Student: What is the target, and where does the binder sit?

Tutor: It is a STAS domain-containing protein, possibly just one domain of it. The site is a set of strands and adjoining loops, with a hydrophobic center and charged edges. All structures and binding effects here are computed predictions rather than measurements.

Student: The target sequence is: MRDNDLRPVITASWPPPPAGHGLKRGTDGLVLAELHGEIDLATAHQLRSWLDSLVALAAPAYVVDLRPVSFVDSTGLNLLLRLRRRVLEGGGTFSVLCAPDTRRLLWAHGTLDVFDPATPCEEPAGG

The starting minibinder, 86 residues long, is: GKKYKAKPVLVDESDPNYVIVIVKVTFKGRAVWKIFAVSKGGSVQLENGELNPVMKKIAKYLKENIEEIKEKSRNGERNKPKEIEE

Co-folded model of the target and the binder:
């Protein structure tokens, strides 16, 4: 099976831009999801629907780029945790990409360790 | 020793100060995706997880080959997996 090596990377941005994605090029079926602006109760229902559409892709890896996020509250964090749980349940991997300010927000909500998992490729190979 | 394959699978040049490279790291048929930030000065940071000896070798590979990796990405060419030995 050569499925993942031949699949294009899917880059998607929320809110969806009219122009598509930037200078990102990739292979192997990775989903890169860029989130912009405020992620809170006011945006939660639209964002949840959009995130569900990404989970439906059943990709082997998801990376969520939080660098463009300016604000996240507990509602927004719960959506991200829900996304992570669903990706992991589907057998995929989940990672986030943060700017320093984003890391501070995650730390302040007690979620930084959840989003920065220490699951290196060599985990079973340690033995 | 232990042999890993490291394949750059996404290159993001959108920031003027550094390049994000997502690397598929494979060992015994299992894969993880690691996110590296390569600065213009050549320093490399791992964004997800701890910088263990295998990841340090991958970081060195990225540092030494970043211009080729960027050029292949711009041209739509695939990067070949690099074999990394612990």
């Amino acid at each position: 099976m050569r499925d993942n090596d031949l699949r294009p990377v899917i880059t998607a941005s929320w809110p969806p831009p009219p122009a598509g994605h930037g200078l990102k090029r990739g292979t192997d079926g990775l989903v890169l999801a860029e989130l912009h602006g405020e992620i809170d109760l006011a945006t939660a229902h639209q964002l949840r629907s959009w995130l569900d559409s990404l989970v439906a892709l059943a990709a082997p890896a998801y990376v969520v780029d939080l660098r463009p996020v300016s604000f996240v509250d507990s509602t927004g964090l719960n959506l991200l945790l829900r996304l992570r749980r669903r990706v992991l349940e589907g057998g995929g991997t989940f990672s986030v990409l943060c700017a320093p300010d984003t890391r501070r927000l995650l730390w302040a909500h007690g979620t930084l360790d959840v989003f920065d998992p220490a699951t290196p490729c060599e985990e079973p190979a340690g033995g | 020793g232990k042999k890993y394959k490291a394949k750059p699978v996404l290159v993001d040049e959108s920031d003027p100060n550094y390049v994000i490279v997502i690397v598929k790291v494979t060992f015994k048929g299992r894969a993880v995706w690691k996110i590296f930030a390569v600065s213009k000065g050549g320093s490399v940071q791992l964004e997800n997880g701890e910088l263990n000896p295998v990841m340090k070798k991958i970081a060195k590979y990225l540092k030494e080959n970043i211009e080729e990796i960027k050029e292949k990405s711009r041209n739509g060419e695939r990067n070949k997996p690099k074999e990394i030995e612990e």

Each variant is made from the best design so far, the incumbent, and compared with it. In the binder's first strand, K7 forms a salt bridge with target D28. What does K7L do?

Tutor: It is predicted to weaken binding. The variant cannot be placed reliably, but leucine has no charge to offer D28, which probably explains the loss.

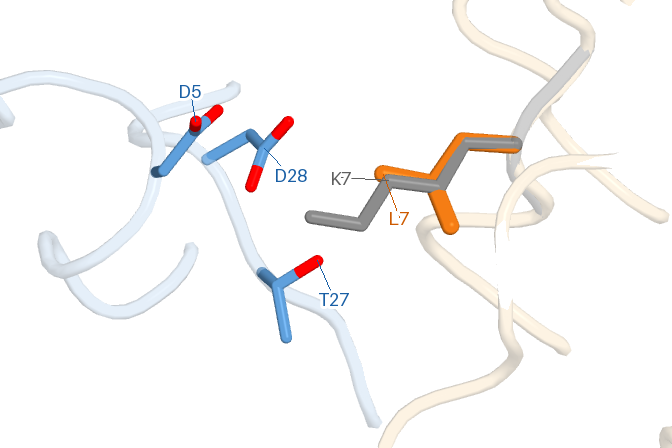
K7L is overlaid on the incumbent's pose near target T27 and D28, with the old side chain gray, the new one orange and target residues blue. Dashes in these pictures mark polar contacts in a single prediction; the text follows the consensus of the predictions, so the two can differ.

Student: Binder I22, in the second strand, rests against target L30 and V63. How about I22L?

Tutor: Predicted binding weakens sharply, and no dependable pose emerges. Leucine is the same size but branches farther from the backbone, so shape seems to matter on this hydrophobic patch.

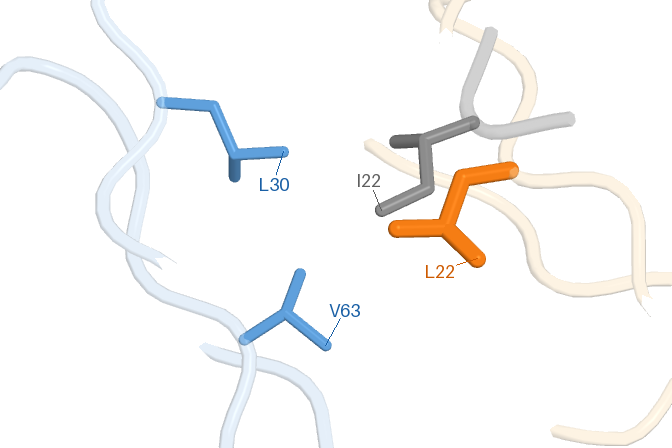
I22L is shown with target L30 and V63.

Student: L10K replaces a first-strand leucine that contacts target L30 and L32. What happens?

Tutor: The change is predicted to weaken binding. The new contacts are uncertain, though burying a charge against leucines would likely be costly.

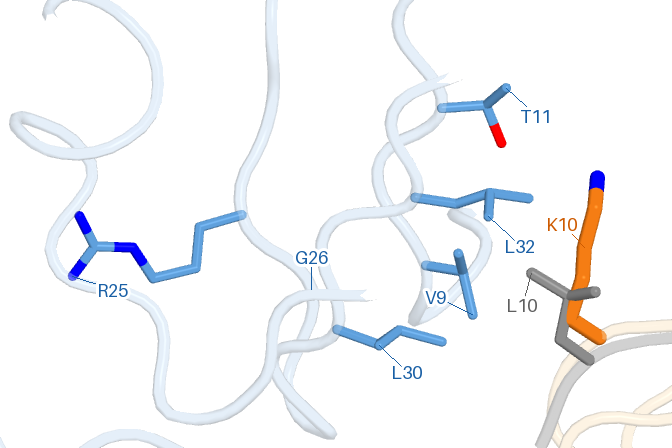
L10K appears near target G26, L30 and L32.

Student: And I20L, where the binder's second strand meets target L97?

Tutor: Expect weaker binding. Without a trustworthy pose, we can only infer that isoleucine fits L97 better or, being beta-branched, better supports the strand.

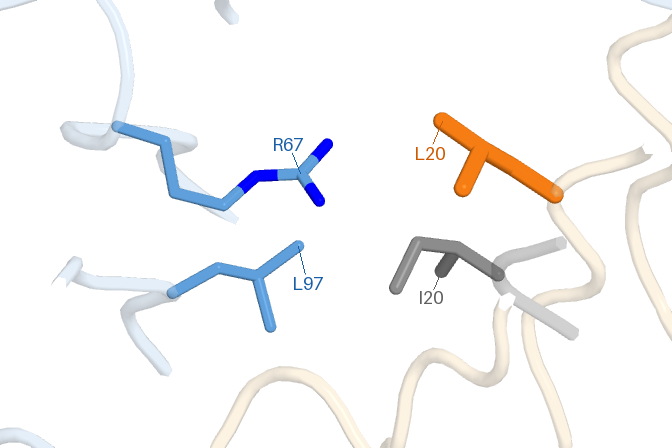
I20L is drawn beside target R67 and L97.

Student: What about L10Y/V11M/V25S? Binder L10 touches target L30 and L32, V11 shares a backbone hydrogen bond with target R25, and second-strand V25 has no consistent target contact.

Tutor: Together they are predicted to weaken binding greatly, leaving the arrangement unresolved. Tyrosine might fit poorly, or losing the valines might destabilize the binder's sheet, but no single change can be blamed.

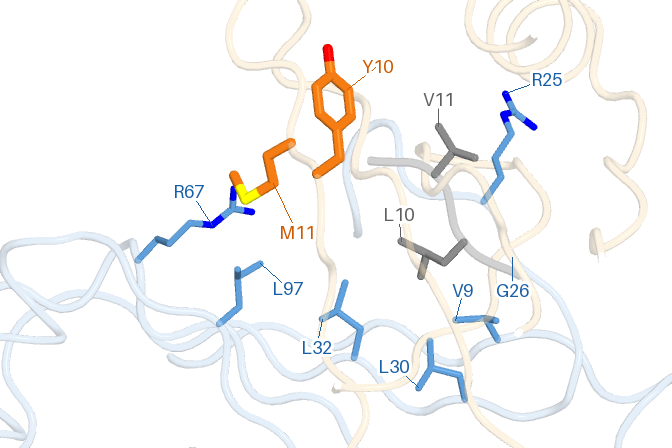
L10Y/V11M is overlaid on the incumbent's pose near target R25, L30 and L32.

Student: Binder V9 pairs its backbone with target T27 and leans on D28. How does V9N fare?

Tutor: Modelled binding becomes much weaker, with no reliable placement. Asparagine favors strands less than valine, so it may undermine the pairing. Even a backbone hydrogen bond can depend on the side chain.

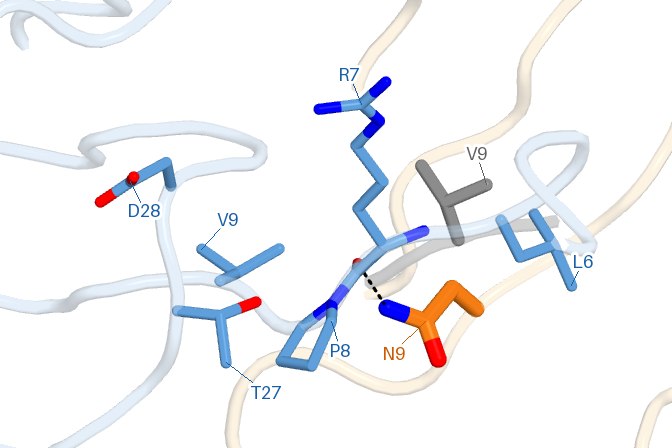
V9N is shown near target T27 and D28.

Student: R74, in the binder's helix, only grazes target R25. What follows from R74K?

Tutor: Predicted binding is essentially unchanged, so the incumbent stays. Lysine makes no lasting target contact, and a swap that preserves charge at the periphery probably matters little.

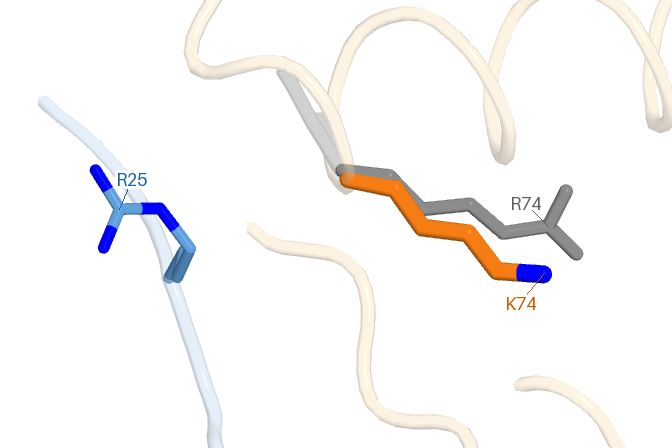
R74K is drawn with target R25.

Student: First-strand D12 forms salt bridges with target K24 and R67, but also lies near the target's acidic E34 and D65. What does D12N do?

Tutor: It is predicted to weaken binding severely. The resulting geometry is unclear, but asparagine keeps roughly the shape while removing the charge, suggesting that the salt bridges outweigh any repulsion.

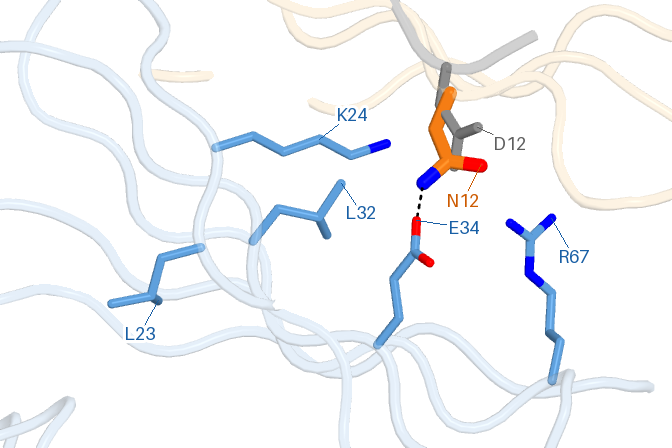
D12N appears among target K24, E34 and R67.

Student: Consider S14R/A31Y/K34R. Binder loop residue S14 brushes target K24. In the third strand, A31 brushes target T93 and K34 has no regular partner.

Tutor: This combination weakens predicted binding and yields no clear pose. Arginine at position 14 could be repelled by target K24 and R67, though the changes cannot be separated.

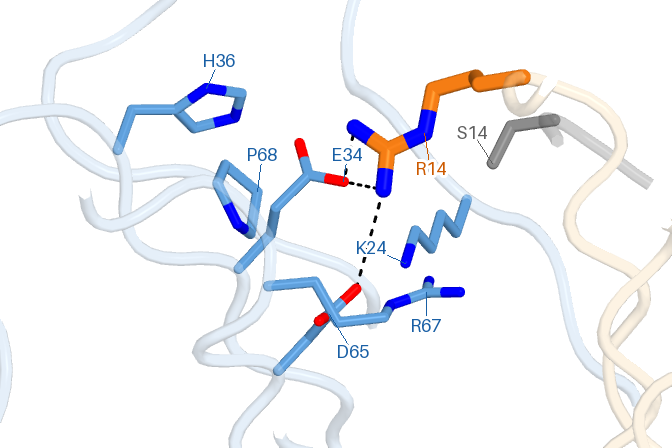
S14R is shown near target K24, E34 and R67.

Student: And L10E/V25M/G49R? Binder L10 sits on target L30 and L32, V25 lacks a stable target contact, and the backbone of loop residue G49 hydrogen-bonds to target D116.

Tutor: Binding is predicted to weaken markedly, and the contacts cannot be assigned. A charge against the leucines and the loss of a flexible glycine are both plausible causes, neither isolated here.

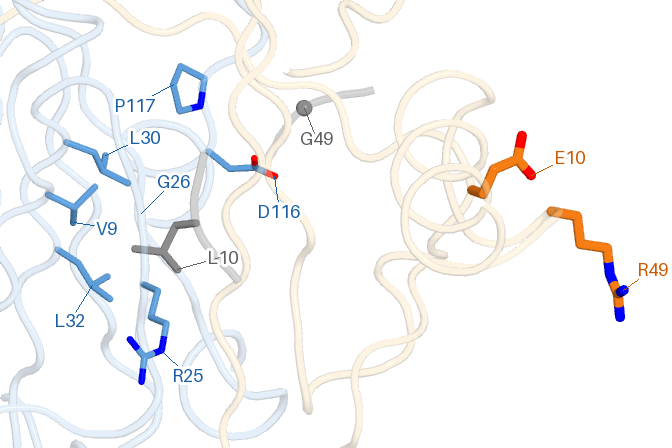
L10E/G49R is overlaid on the incumbent's pose near target L30, L32 and D116.

Student: Binder loop residue R78 makes glancing contact with target D5, L6 and T27. What about R78E?

Tutor: It is predicted to strengthen binding and is carried forward. E78 packs against T27 and the pose shifts, adding packing of binder K7, V9 and K34 against target D28, T27 and T119, respectively. That repositioning may be the benefit, since local charge does not readily explain it: E78 lies near the target's negative D28.

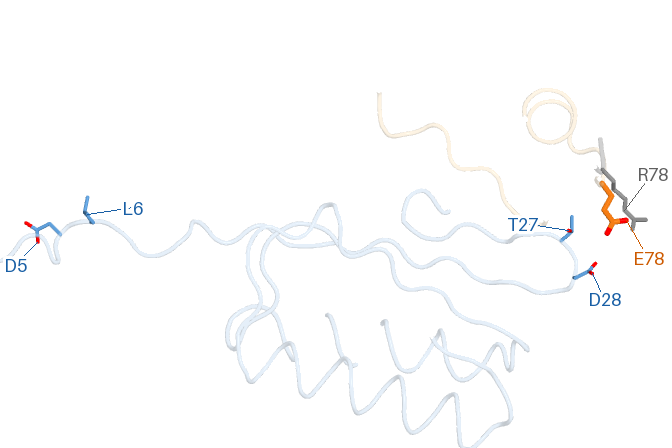
R78E is drawn with target D5, L6, T27 and D28.

Student: With E78 against target T27 and close to D28, what does E78H do?

Tutor: Predicted binding weakens, so E78 stays. Histidine still touches T27, but the binder shifts, losing the packing of V9 on target T27 and K34 on target T119. Those losses may outweigh any relief from repulsion.

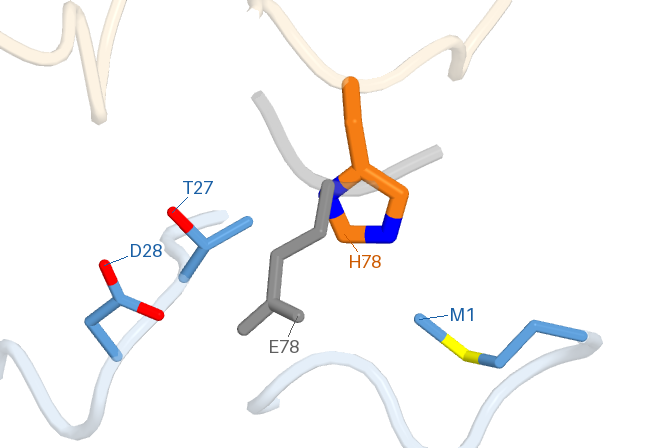
E78H is shown with target M1, T27 and D28.

Student: Y18, in the binder's second strand, hydrogen-bonds to target R67. How does Y18E compare?

Tutor: It is predicted to strengthen binding greatly and joins R78E in the incumbent. Glutamate forms a salt bridge with R67, while binder V32 gains contact with target C121. Giving arginine an oppositely charged partner is the likely advantage.

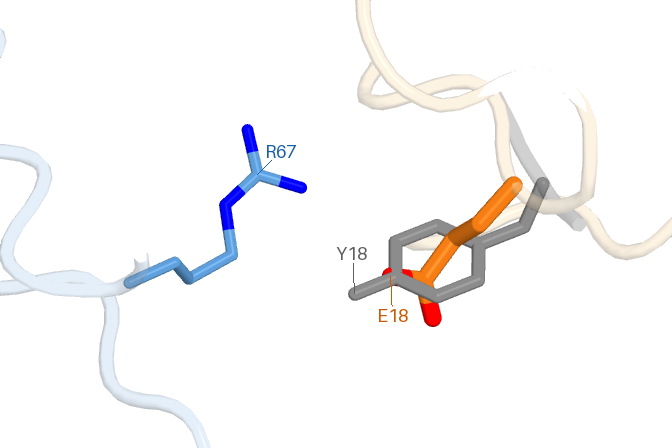
Y18E appears beside target R67.

Student: What about E18Y/S39Y/E47L? Binder E18 has that salt bridge, third-strand S39 has no persistent target contact, and loop residue E47 lies against target L97.

Tutor: The set is predicted to strengthen binding and becomes the incumbent, retaining R78E. In a shifted pose, Y18 hydrogen-bonds to target R67 and touches P120. Y39 hydrogen-bonds to the target's C121 backbone and packs against E123 and P124, while L47 meets target A118, T119 and P120. Binder I35 trades target L97 for A118, and binder I20 and V32 lose their packing with target R67 and C121.

Broader coverage of this target loop probably compensates for the lost salt bridge. No change earns the credit alone, and restoring tyrosine need not itself be helpful.

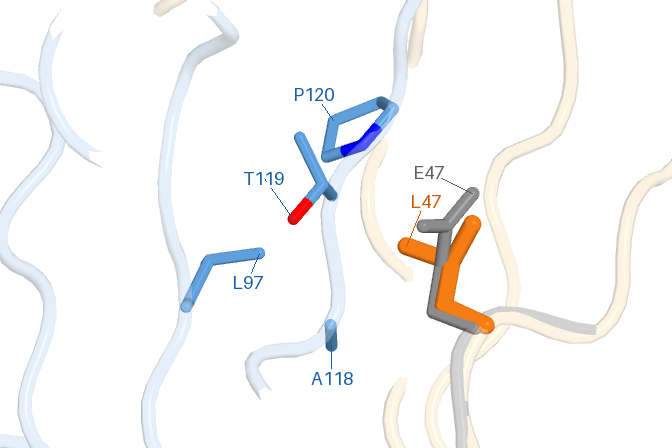
E47L is shown near target L97, A118, T119 and P120, with the old binder overlaid on the new pose.

Student: Binder L10 now contacts target K24, G26, L30 and L32. What does L10Y do alone?

Tutor: It weakens modelled binding, so leucine stays. Of those partners, tyrosine keeps only L32. Binder V9 loses its backbone bond to target T27 and its packing on T27 and L30, although binder V9, I20 and S43 gain contacts with target V9, P120 and G127, respectively. The larger ring seems to disturb the strand pairing.

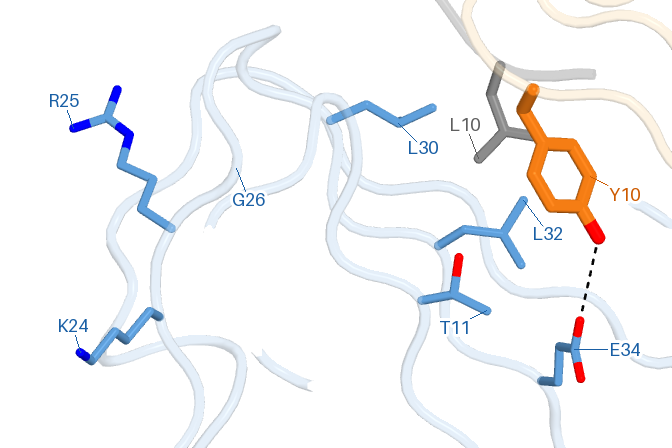
L10Y is drawn among target K24, G26, L30 and L32.

Student: And E78H in this incumbent, where E78 still rests on target T27 near D28?

Tutor: Here it is predicted to weaken binding sharply. Histidine keeps the T27 contact, and binder V9 loses touch with target L30. That small difference does not explain so large an effect.

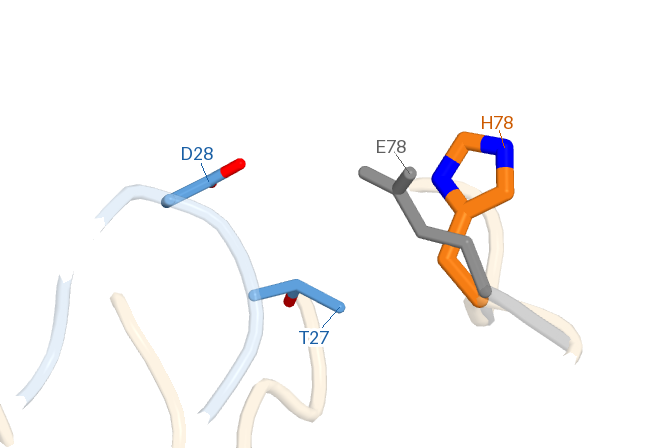
E78H appears beside target T27 and D28.

Student: Which design is best overall?

Tutor: The one carrying S39Y/E47L/R78E, which has a confidently modelled interface and is predicted to bind far more strongly than the start.

Its sequence is: GKKYKAKPVLVDESDPNYVIVIVKVTFKGRAVWKIFAVYKGGSVQLLNGELNPVMKKIAKYLKENIEEIKEKSRNGEENKPKEIEE

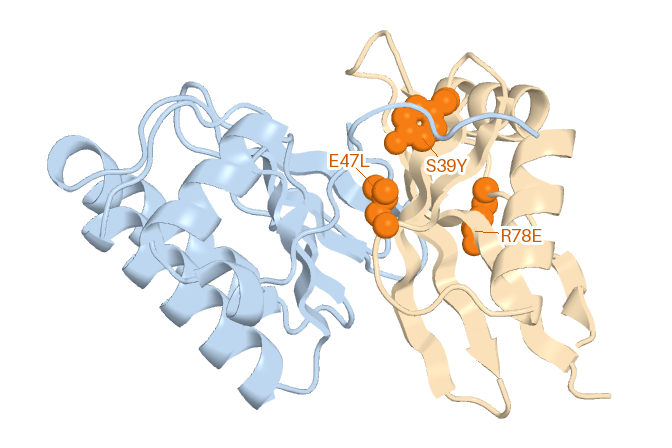
The final complex shows the target in pale blue and the binder in pale orange, with the S39Y/E47L/R78E side chains as orange spheres.

Student: So what does this target want from a binder?

Tutor: The predictions favor a first strand that pairs with target T27 through binder V9, beside a closely fitted hydrophobic center: leucine at 10 against target L30 and L32, isoleucine at 20 against L97, and isoleucine at 22 against L30 and V63. Binder W33 and I35 extend that surface, though no variant tests them.

Around it, they favor lysine at 7 for target D28, aspartate at 12 for target K24 and R67, and glutamate over arginine or histidine at 78. Position 18 suits a partner for R67: glutamate is preferred as a single change, while tyrosine appears in the best design alongside Y39 and L47, together covering the target loop from A118 to P124.

They disfavor neutralizing positions 7 or 12, putting asparagine at 9, placing a charge or a bulky ring at 10, and treating leucine as interchangeable with isoleucine at 20 or 22.